Interviewer: The starting design is a 124-residue nanobody against the molybdopterin synthase sulfur carrier subunit from Thermoplasmata.

The target sequence is: MKVKLRFYSAHREIVGTREMEIEIEEKATIKDVMRKLIERYPGLRELENSTLYSLNHKYAKGDEELKDGDELAIFPPVEGG

The nanobody, numbered sequentially rather than by an antibody scheme, is: EVQLVESGGGLVQPGGSLRLSCAASGRVGNIIQMGWYRQAPGKGRELVAGINADGEPTGYADSVKGRFTISRDNAKNTLYLQMNSLRPEDTAVYYCAFLIMPEIDGDWEPENYWGQGTLVTVSS

The predicted pose of the binder on its target:
Amino acid sequence: MKVKLRFYSAHREIVGTREMEIEIEEKATIKDVMRKLIERYPGLRELENSTLYSLNHKYAKGDEELKDGDELAIFPPVEGG
Amino acid sequence: EVQLVESGGGLVQPGGSLRLSCAASGRVGNIIQMGWYRQAPGKGRELVAGINADGEPTGYADSVKGRFTISRDNAKNTLYLQMNSLRPEDTAVYYCAFLIMPEIDGDWEPENYWGQGTLVTVSS
């Protein structure tokens, strides 16, 4: 199944693109996708525990199963100034 | 447009307590994370405490662990910070911030909204 990923701030800098479409296994979770991204982009490992997710414009904690056509936003938390 | 208004600051003696509130108004959209930040004179703004949209705290600054508690009111888009055992070093302007994902389509970017701050002074 296909999902669209969008990257912001530090995640975008590491991956090198604003967005990509990926094929994933059935019943894959958001965190499963993040693990696969870390395999390809090792720099994401240091961001893993602080990463925030939005699934189809709504907050997601990371345990949610993905469906075909989902949009997953991946970004860092609010930083102080 | 979202507006955030902090309240509850004031002058308090060391060891005292204050409770800060942050009320959100306008079309708030899809909240991702909320937090309290503080800025002491001459210093940068630092994270004090964070909480996610499910109401689970995401972390506290080491300097406030065990003394401060972040929480939210599920029904009112209101964020709280309970500050106990206050110290002079806690003196700062306290700001709330919301990280929000717009409800609208493909050009959506997460946005940070900040309040104007409430002053907390801890002094004898």

How does it sit?

Designer: Every structure and effect on binding here is computed, not measured. In CDR1, Ile32 lies against target Leu52, Tyr59 and Phe75, while CDR2 gathers around that same Tyr59. CDR3 covers target Tyr8, His57 and Phe75. Framework residues Tyr37 and Trp114 meet Val78 in the target's tail.

Interviewer: What about leucine in place of Asn30, valine in place of Leu99 and glutamate in place of Asp105?

Designer: That candidate is predicted to bind far worse, with no reliable pose. In the parent, the best design so far, Asn30 hydrogen-bonds to the backbone of target His57, and Leu99 touches target Phe75 and Val78. Leucine's side chain cannot make that bond and valine has less reach, so either could contribute.

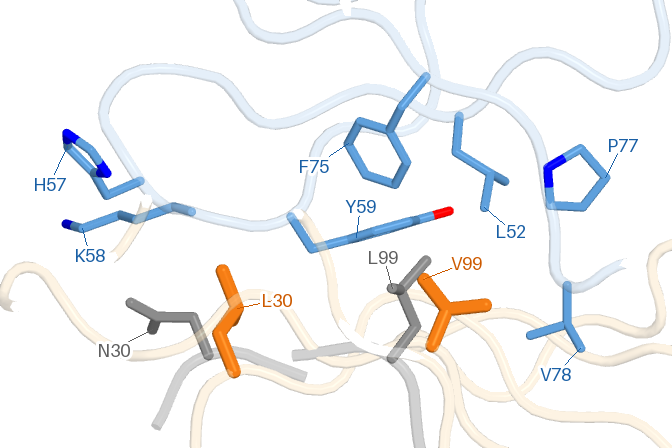
Valine in place of Leu99 and leucine in place of Asn30 near target His57, Phe75 and Val78, with old side chains gray, new ones orange and target residues blue. In every panel, a dashed line is a polar contact in that particular model; the discussion ignores those that don't recur across predictions.

Interviewer: And leucine in place of Glu109?

Designer: The modelled interface deteriorates. In CDR3, Glu109 rests on target Tyr8 and forms a salt bridge with target Arg12. Removing the charge may matter, though leucine's placement is uncertain.

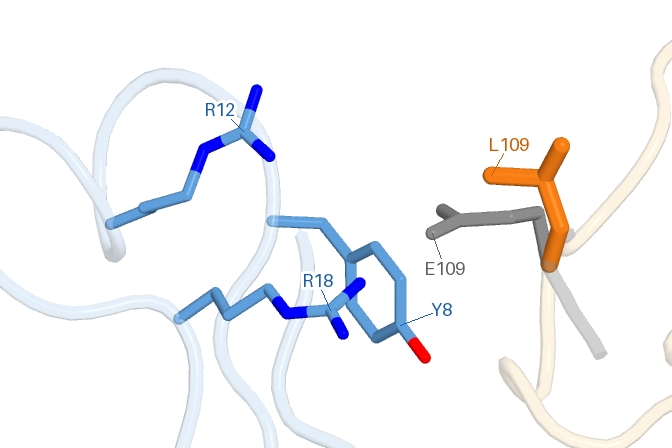
Leucine in place of Glu109, near target Tyr8 and Arg12.

Interviewer: Serine in place of Ala53, with methionine in place of Gly106?

Designer: Predicted binding is worse. Position 53 still meets target Tyr59, position 106 still only grazes target Arg6, and binder Met101 gains target Ser54. These contacts don't explain the decline.

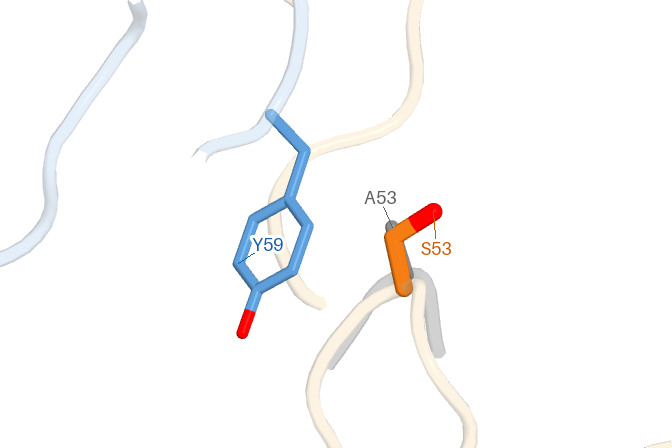
Serine in place of Ala53, beside target Tyr59.

Interviewer: How about tyrosine in place of Ala97, isoleucine in place of Leu99 and asparagine in place of Trp108?

Designer: The modelled interface deteriorates sharply, leaving no dependable pose. The parent's Trp108 spans target Arg6, His57 and Glu71, which small asparagine probably cannot do, but the other CDR3 mutations may share the blame.

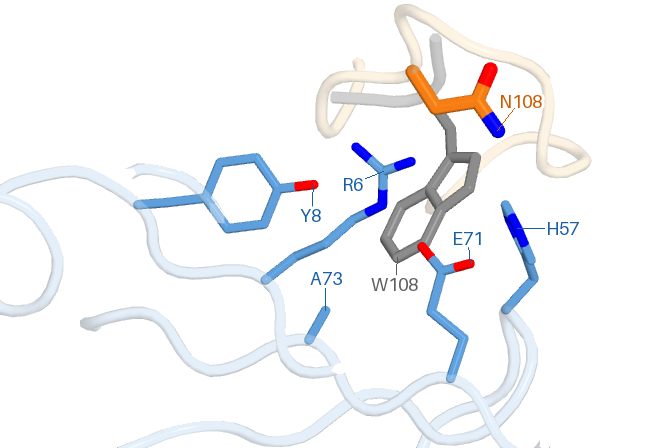
Asparagine in place of Trp108, near target Arg6, His57 and Glu71.

Interviewer: What does phenylalanine in place of Ile32 do?

Designer: It is predicted to bind better and becomes the parent. The ring keeps target Tyr59 and Phe75, gives up Leu52 and adds Tyr53, Ser54 and Lys58. A broad aromatic face seems to fill this patch more fully. Binder Glu109 loses its salt bridge, so that pairing appears dispensable.

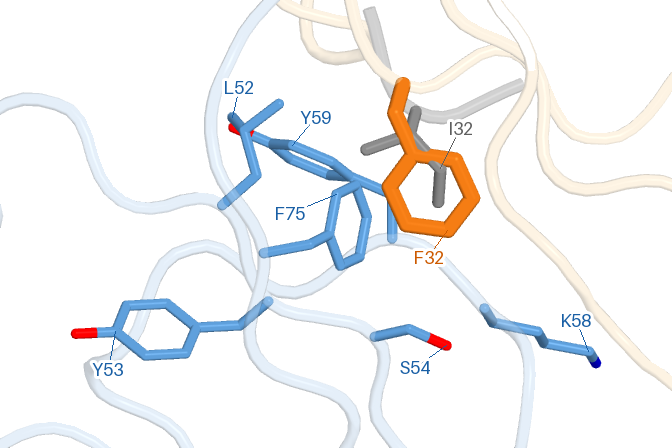
Phenylalanine in place of Ile32, among target Tyr53, Ser54, Tyr59 and Phe75.

Interviewer: Next, isoleucine in place of Phe32, threonine in place of Asp54 and glutamine in place of Trp108?

Designer: Predicted binding is much worse, and the pose is unresolved. The candidate removes the Phe32 ring and the Trp108 ring that lies on target His57, while altering a CDR2 contact with target Tyr59. Their effects can't be separated.

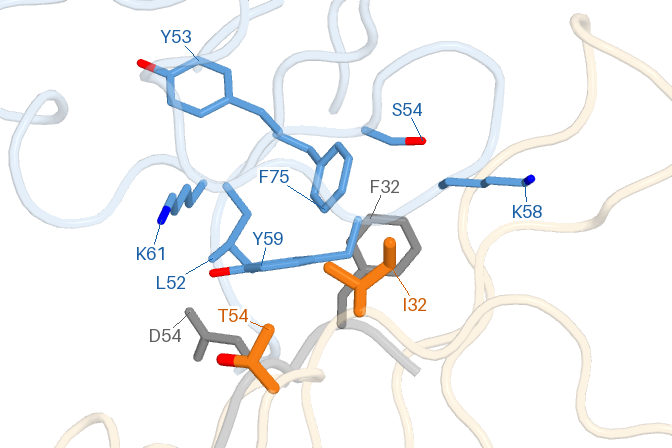
Isoleucine in place of Phe32 and threonine in place of Asp54, near target Tyr59, Lys61 and Phe75.

Interviewer: Valine in place of Ile31, plus glycine in place of Ala53?

Designer: The modelled interface is about as good as before, and the parent stays. Position 31 only brushes target Tyr59 either way, and glycine loosens contact with that ring. New contacts, including a salt bridge from binder Asp107 to target Arg6, may compensate.

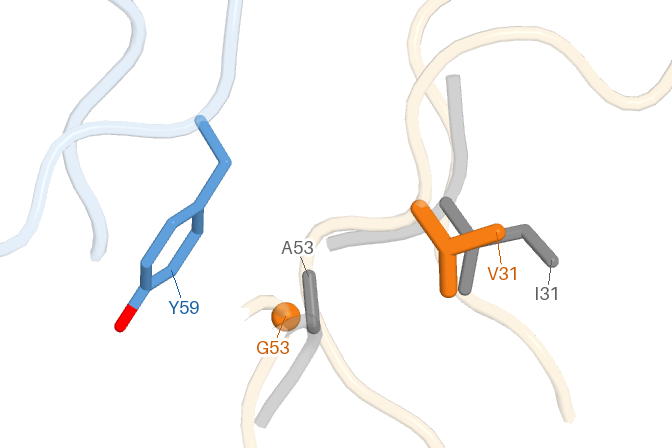
Glycine in place of Ala53 and valine in place of Ile31, beside target Tyr59.

Interviewer: What of valine in place of Asn30, proline in place of Leu99 and leucine in place of Pro110?

Designer: This is predicted to bind far worse and cannot be placed reliably. Valine forfeits Asn30's side-chain hydrogen bond, and Pro110's fit against target Tyr8 and Phe75 may be disturbed. Adding one proline while removing another could also reshape CDR3.

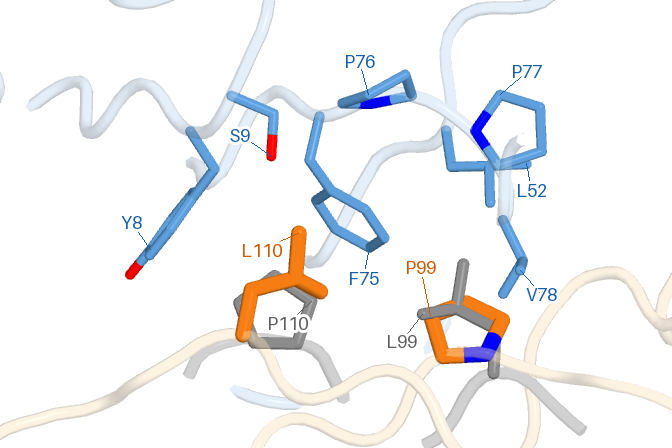
Proline in place of Leu99 and leucine in place of Pro110, near target Tyr8, Phe75 and Val78.

Interviewer: And leucine in place of Phe32 alone?

Designer: The modelled interface deteriorates greatly. Leucine keeps target Tyr59 and Phe75 but loses Tyr53, Ser54 and Lys58, and binder Met101 slips off target Ser54 and Phe75. Hydrophobicity alone apparently cannot replace the ring's shape.

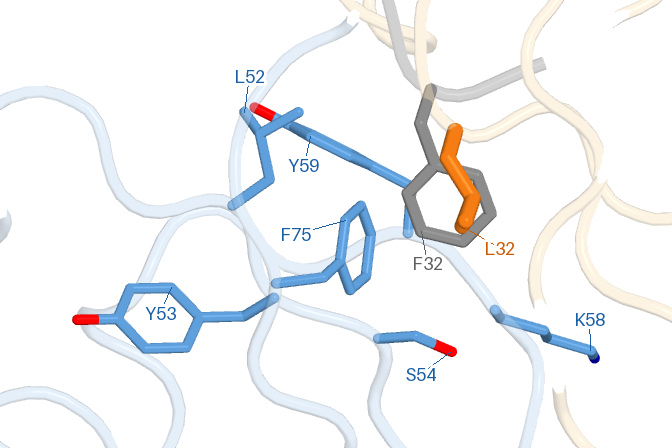
Leucine in place of Phe32, among target Ser54, Tyr59 and Phe75.

Interviewer: Arginine in place of Leu99, with proline in place of Glu109?

Designer: That pair is predicted to bind much worse. Arginine gains a hydrogen bond to the backbone of target Pro76 but loses target Leu52 and Pro77. Proline keeps target Tyr8, though binder Trp108 loses its backbone bond to that residue. A charge in a hydrophobic patch or a constrained loop could be responsible.

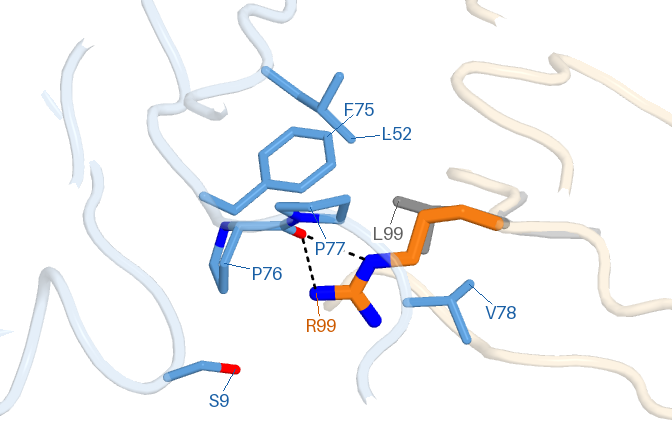
Arginine in place of Leu99, near target Phe75, Pro76 and Val78.

Interviewer: Consider isoleucine in place of Phe32, glutamine in place of Ala53 and phenylalanine in place of Leu99.

Designer: Predicted binding is far worse, with no trustworthy pose. Besides losing the ring at 32, the candidate puts larger side chains beside target Tyr59 and Val78, where they may crowd the interface.

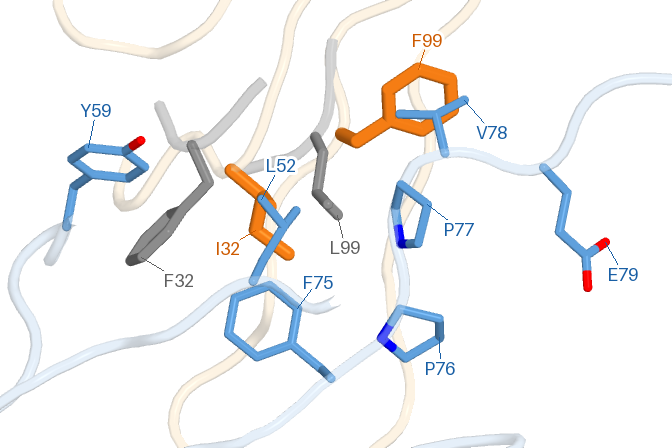
Isoleucine in place of Phe32 and phenylalanine in place of Leu99, overlaid on the earlier design's pose near target Tyr59, Phe75 and Val78.

Interviewer: Leucine in place of Phe32, together with tyrosine in place of Phe98?

Designer: The modelled interface deteriorates severely, and the pose is uncertain. Leucine at 32 is already costly alone, so this says little about position 98, which scarcely reaches target Val78 in the parent.

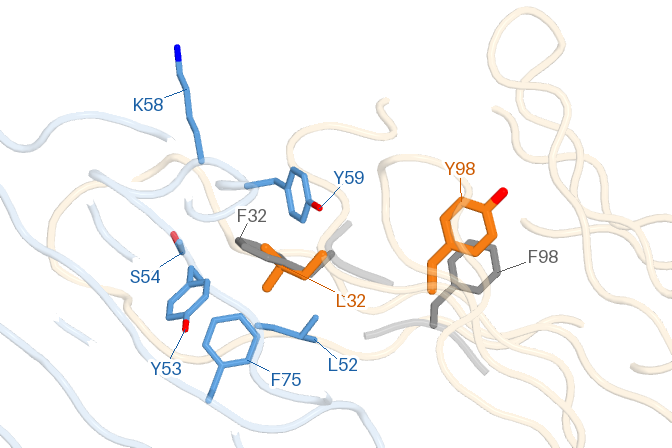
Leucine in place of Phe32 and tyrosine in place of Phe98, with target Ser54, Tyr59 and Phe75.

Interviewer: What about isoleucine in place of Thr58, phenylalanine in place of Met101 and glutamate in place of Pro102?

Designer: The modelled interface improves, and all three carry forward. Phe101 keeps methionine's contacts with target Ser54 and Phe75 and adds Tyr8, His57 and Ala73. Binder Trp108 also gains a hydrogen bond to that histidine. Positions 58 and 102 make no lasting contact before or after, so a ring among aromatic neighbours is the likeliest explanation, although no candidate isolates it.

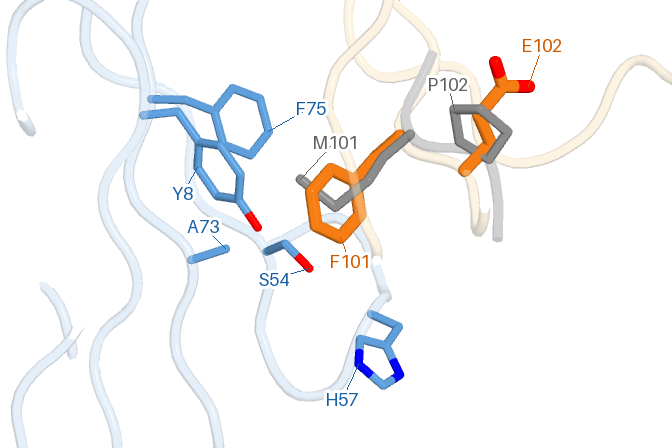
Phenylalanine in place of Met101 and glutamate in place of Pro102, with target Tyr8, His57 and Phe75.

Interviewer: Alanine in place of Pro110?

Designer: It is predicted to bind worse. Alanine retains target Phe75 but loses target Tyr8, as does neighbouring Glu109. Proline may both cover the tyrosine and shape the loop, and a new salt bridge from binder Asp54 to target Lys61 doesn't make up the difference.

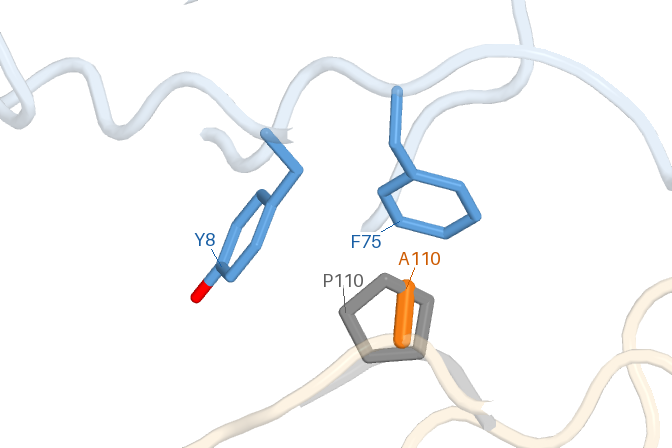
Alanine in place of Pro110, beside target Tyr8 and Phe75.

Interviewer: How do tyrosine in place of Phe98, valine in place of Leu99 and tyrosine in place of Phe101 fare?

Designer: Together they are predicted to bind worse. All keep their contacts, and Tyr101 adds a hydrogen bond to target Tyr8. However, binder Gln33 loses target Pro77 and its bond to the backbone of target Val78. That may contribute, but the cause is unclear.

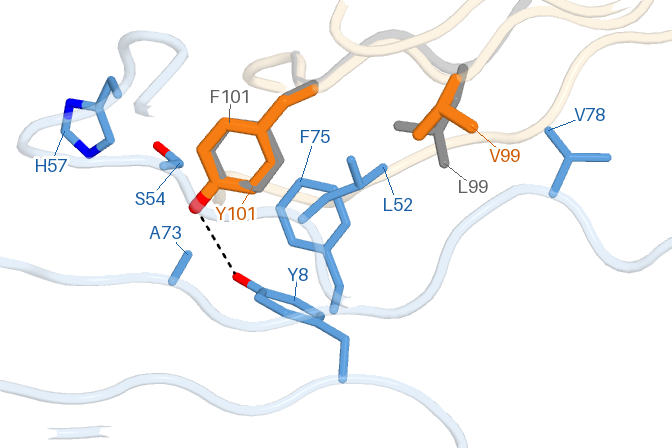
Tyrosine in place of Phe101 and valine in place of Leu99, near target Tyr8, Phe75 and Val78.

Interviewer: Tryptophan in place of Phe32?

Designer: The modelled interface deteriorates. The larger ring adds target Leu52 and Tyr53, hydrogen-bonding to the latter's backbone. Yet binder Asn30 loses its bond to target His57, and binder Asp54 leaves target Tyr59, suggesting that the bulk displaces its neighbours.

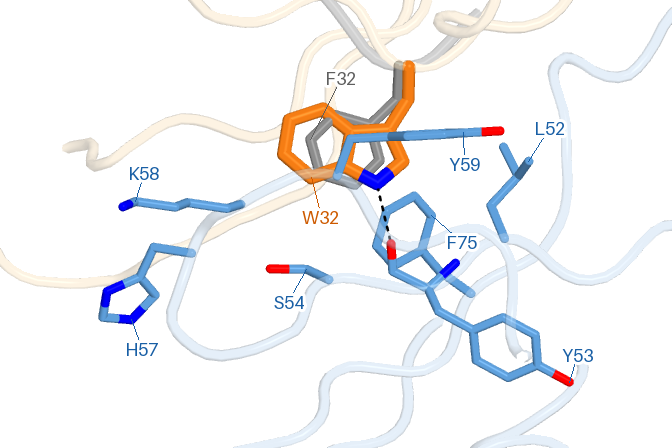
Tryptophan in place of Phe32, among target Tyr53, His57 and Tyr59.

Interviewer: And isoleucine in place of Phe32, by itself?

Designer: Predicted binding is worse. Isoleucine trades target Ser54 and Lys58 for Leu52, and binder Gln33 loses its bond to target Val78. The ring's advantage seems to persist in this parent.

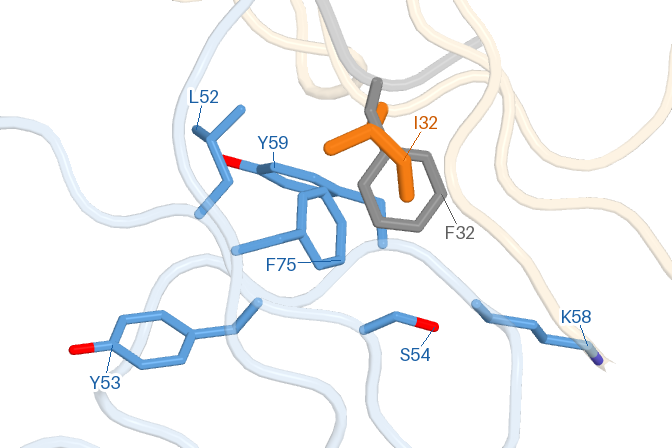
Isoleucine in place of Phe32, near target Leu52, Ser54 and Lys58.

Interviewer: Phenylalanine in place of Asn30?

Designer: This candidate is predicted to bind worse. The ring leans on target His57 and Lys58 but cannot hydrogen-bond to the histidine's backbone. That loop apparently suits a small polar partner.

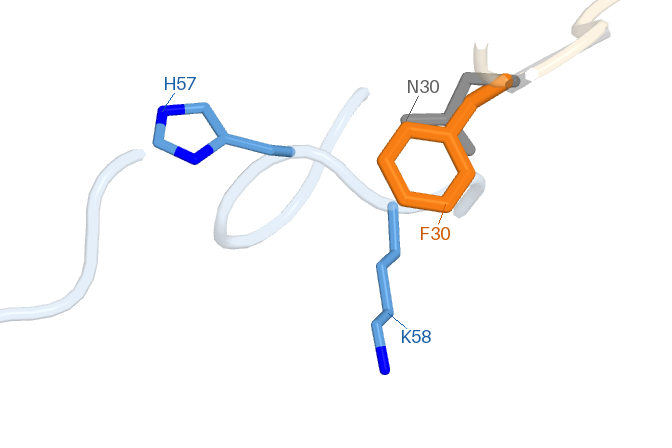
Phenylalanine in place of Asn30, beside target His57 and Lys58.

Interviewer: Lysine in place of Glu111, with serine in place of Asn112?

Designer: The modelled interface improves, and both are kept. Serine settles against target Val78, which asparagine only skims, while position 111 has no stable contact either way. Framework Arg45 gains a backbone-to-backbone hydrogen bond with target Gly81, though binder Gln33 and Leu99 lose target Leu52. The tail may sit better, but neither mutation can be credited alone.

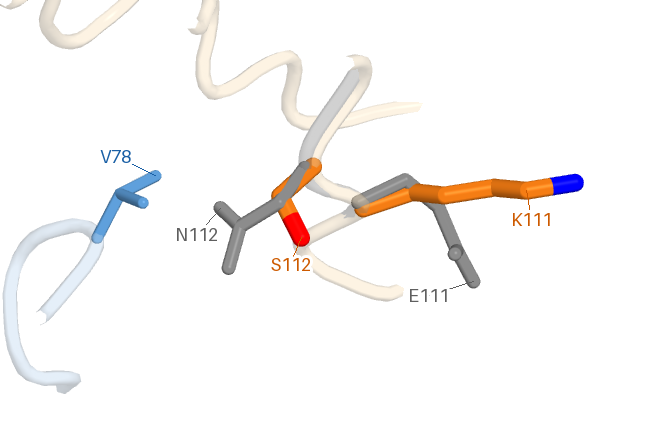
Serine in place of Asn112 and lysine in place of Glu111, with target Val78.

Interviewer: Which design comes out best?

Designer: The one carrying Phe32, Ile58, Phe101, Glu102, Lys111 and Ser112. It is predicted to bind far better than the start, with a confidently modelled interface.

Its sequence is: EVQLVESGGGLVQPGGSLRLSCAASGRVGNIFQMGWYRQAPGKGRELVAGINADGEPIGYADSVKGRFTISRDNAKNTLYLQMNSLRPEDTAVYYCAFLIFEEIDGDWEPKSYWGQGTLVTVSS

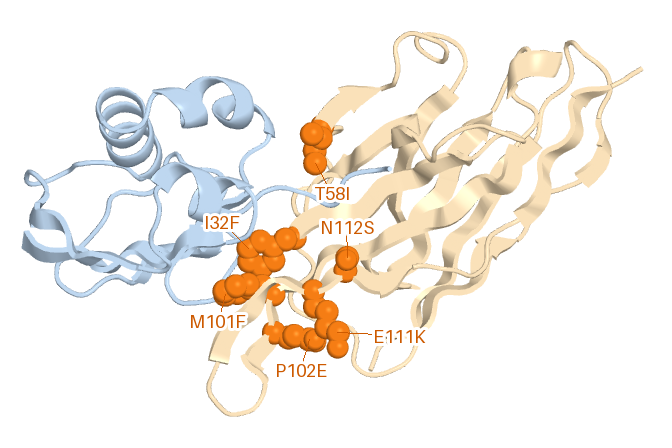
The whole final complex, with the target pale blue, the binder pale orange and side chains that differ from the start as orange spheres.

Interviewer: So what does this target want from a binder?

Designer: The predictions favor phenylalanine at binder position 32 and, less certainly, at 101, both against target Ser54 and Phe75. They favor keeping Asn30 for the backbone of target His57, Pro110 for target Tyr8, and probably Leu99 and Trp108, which change only alongside other mutations. In the best model, CDR2 covers target Tyr59, while Gln33, Tyr37 and Arg45 hydrogen-bond to the tail's backbone and Ser112 and Trp114 touch target Val78.

The predictions discourage leucine, isoleucine or tryptophan at 32, phenylalanine at 30, alanine at 110 and leucine at 109. Extra contacts are no guarantee of better predicted binding, especially when they cost an existing hydrogen bond to the target's backbone.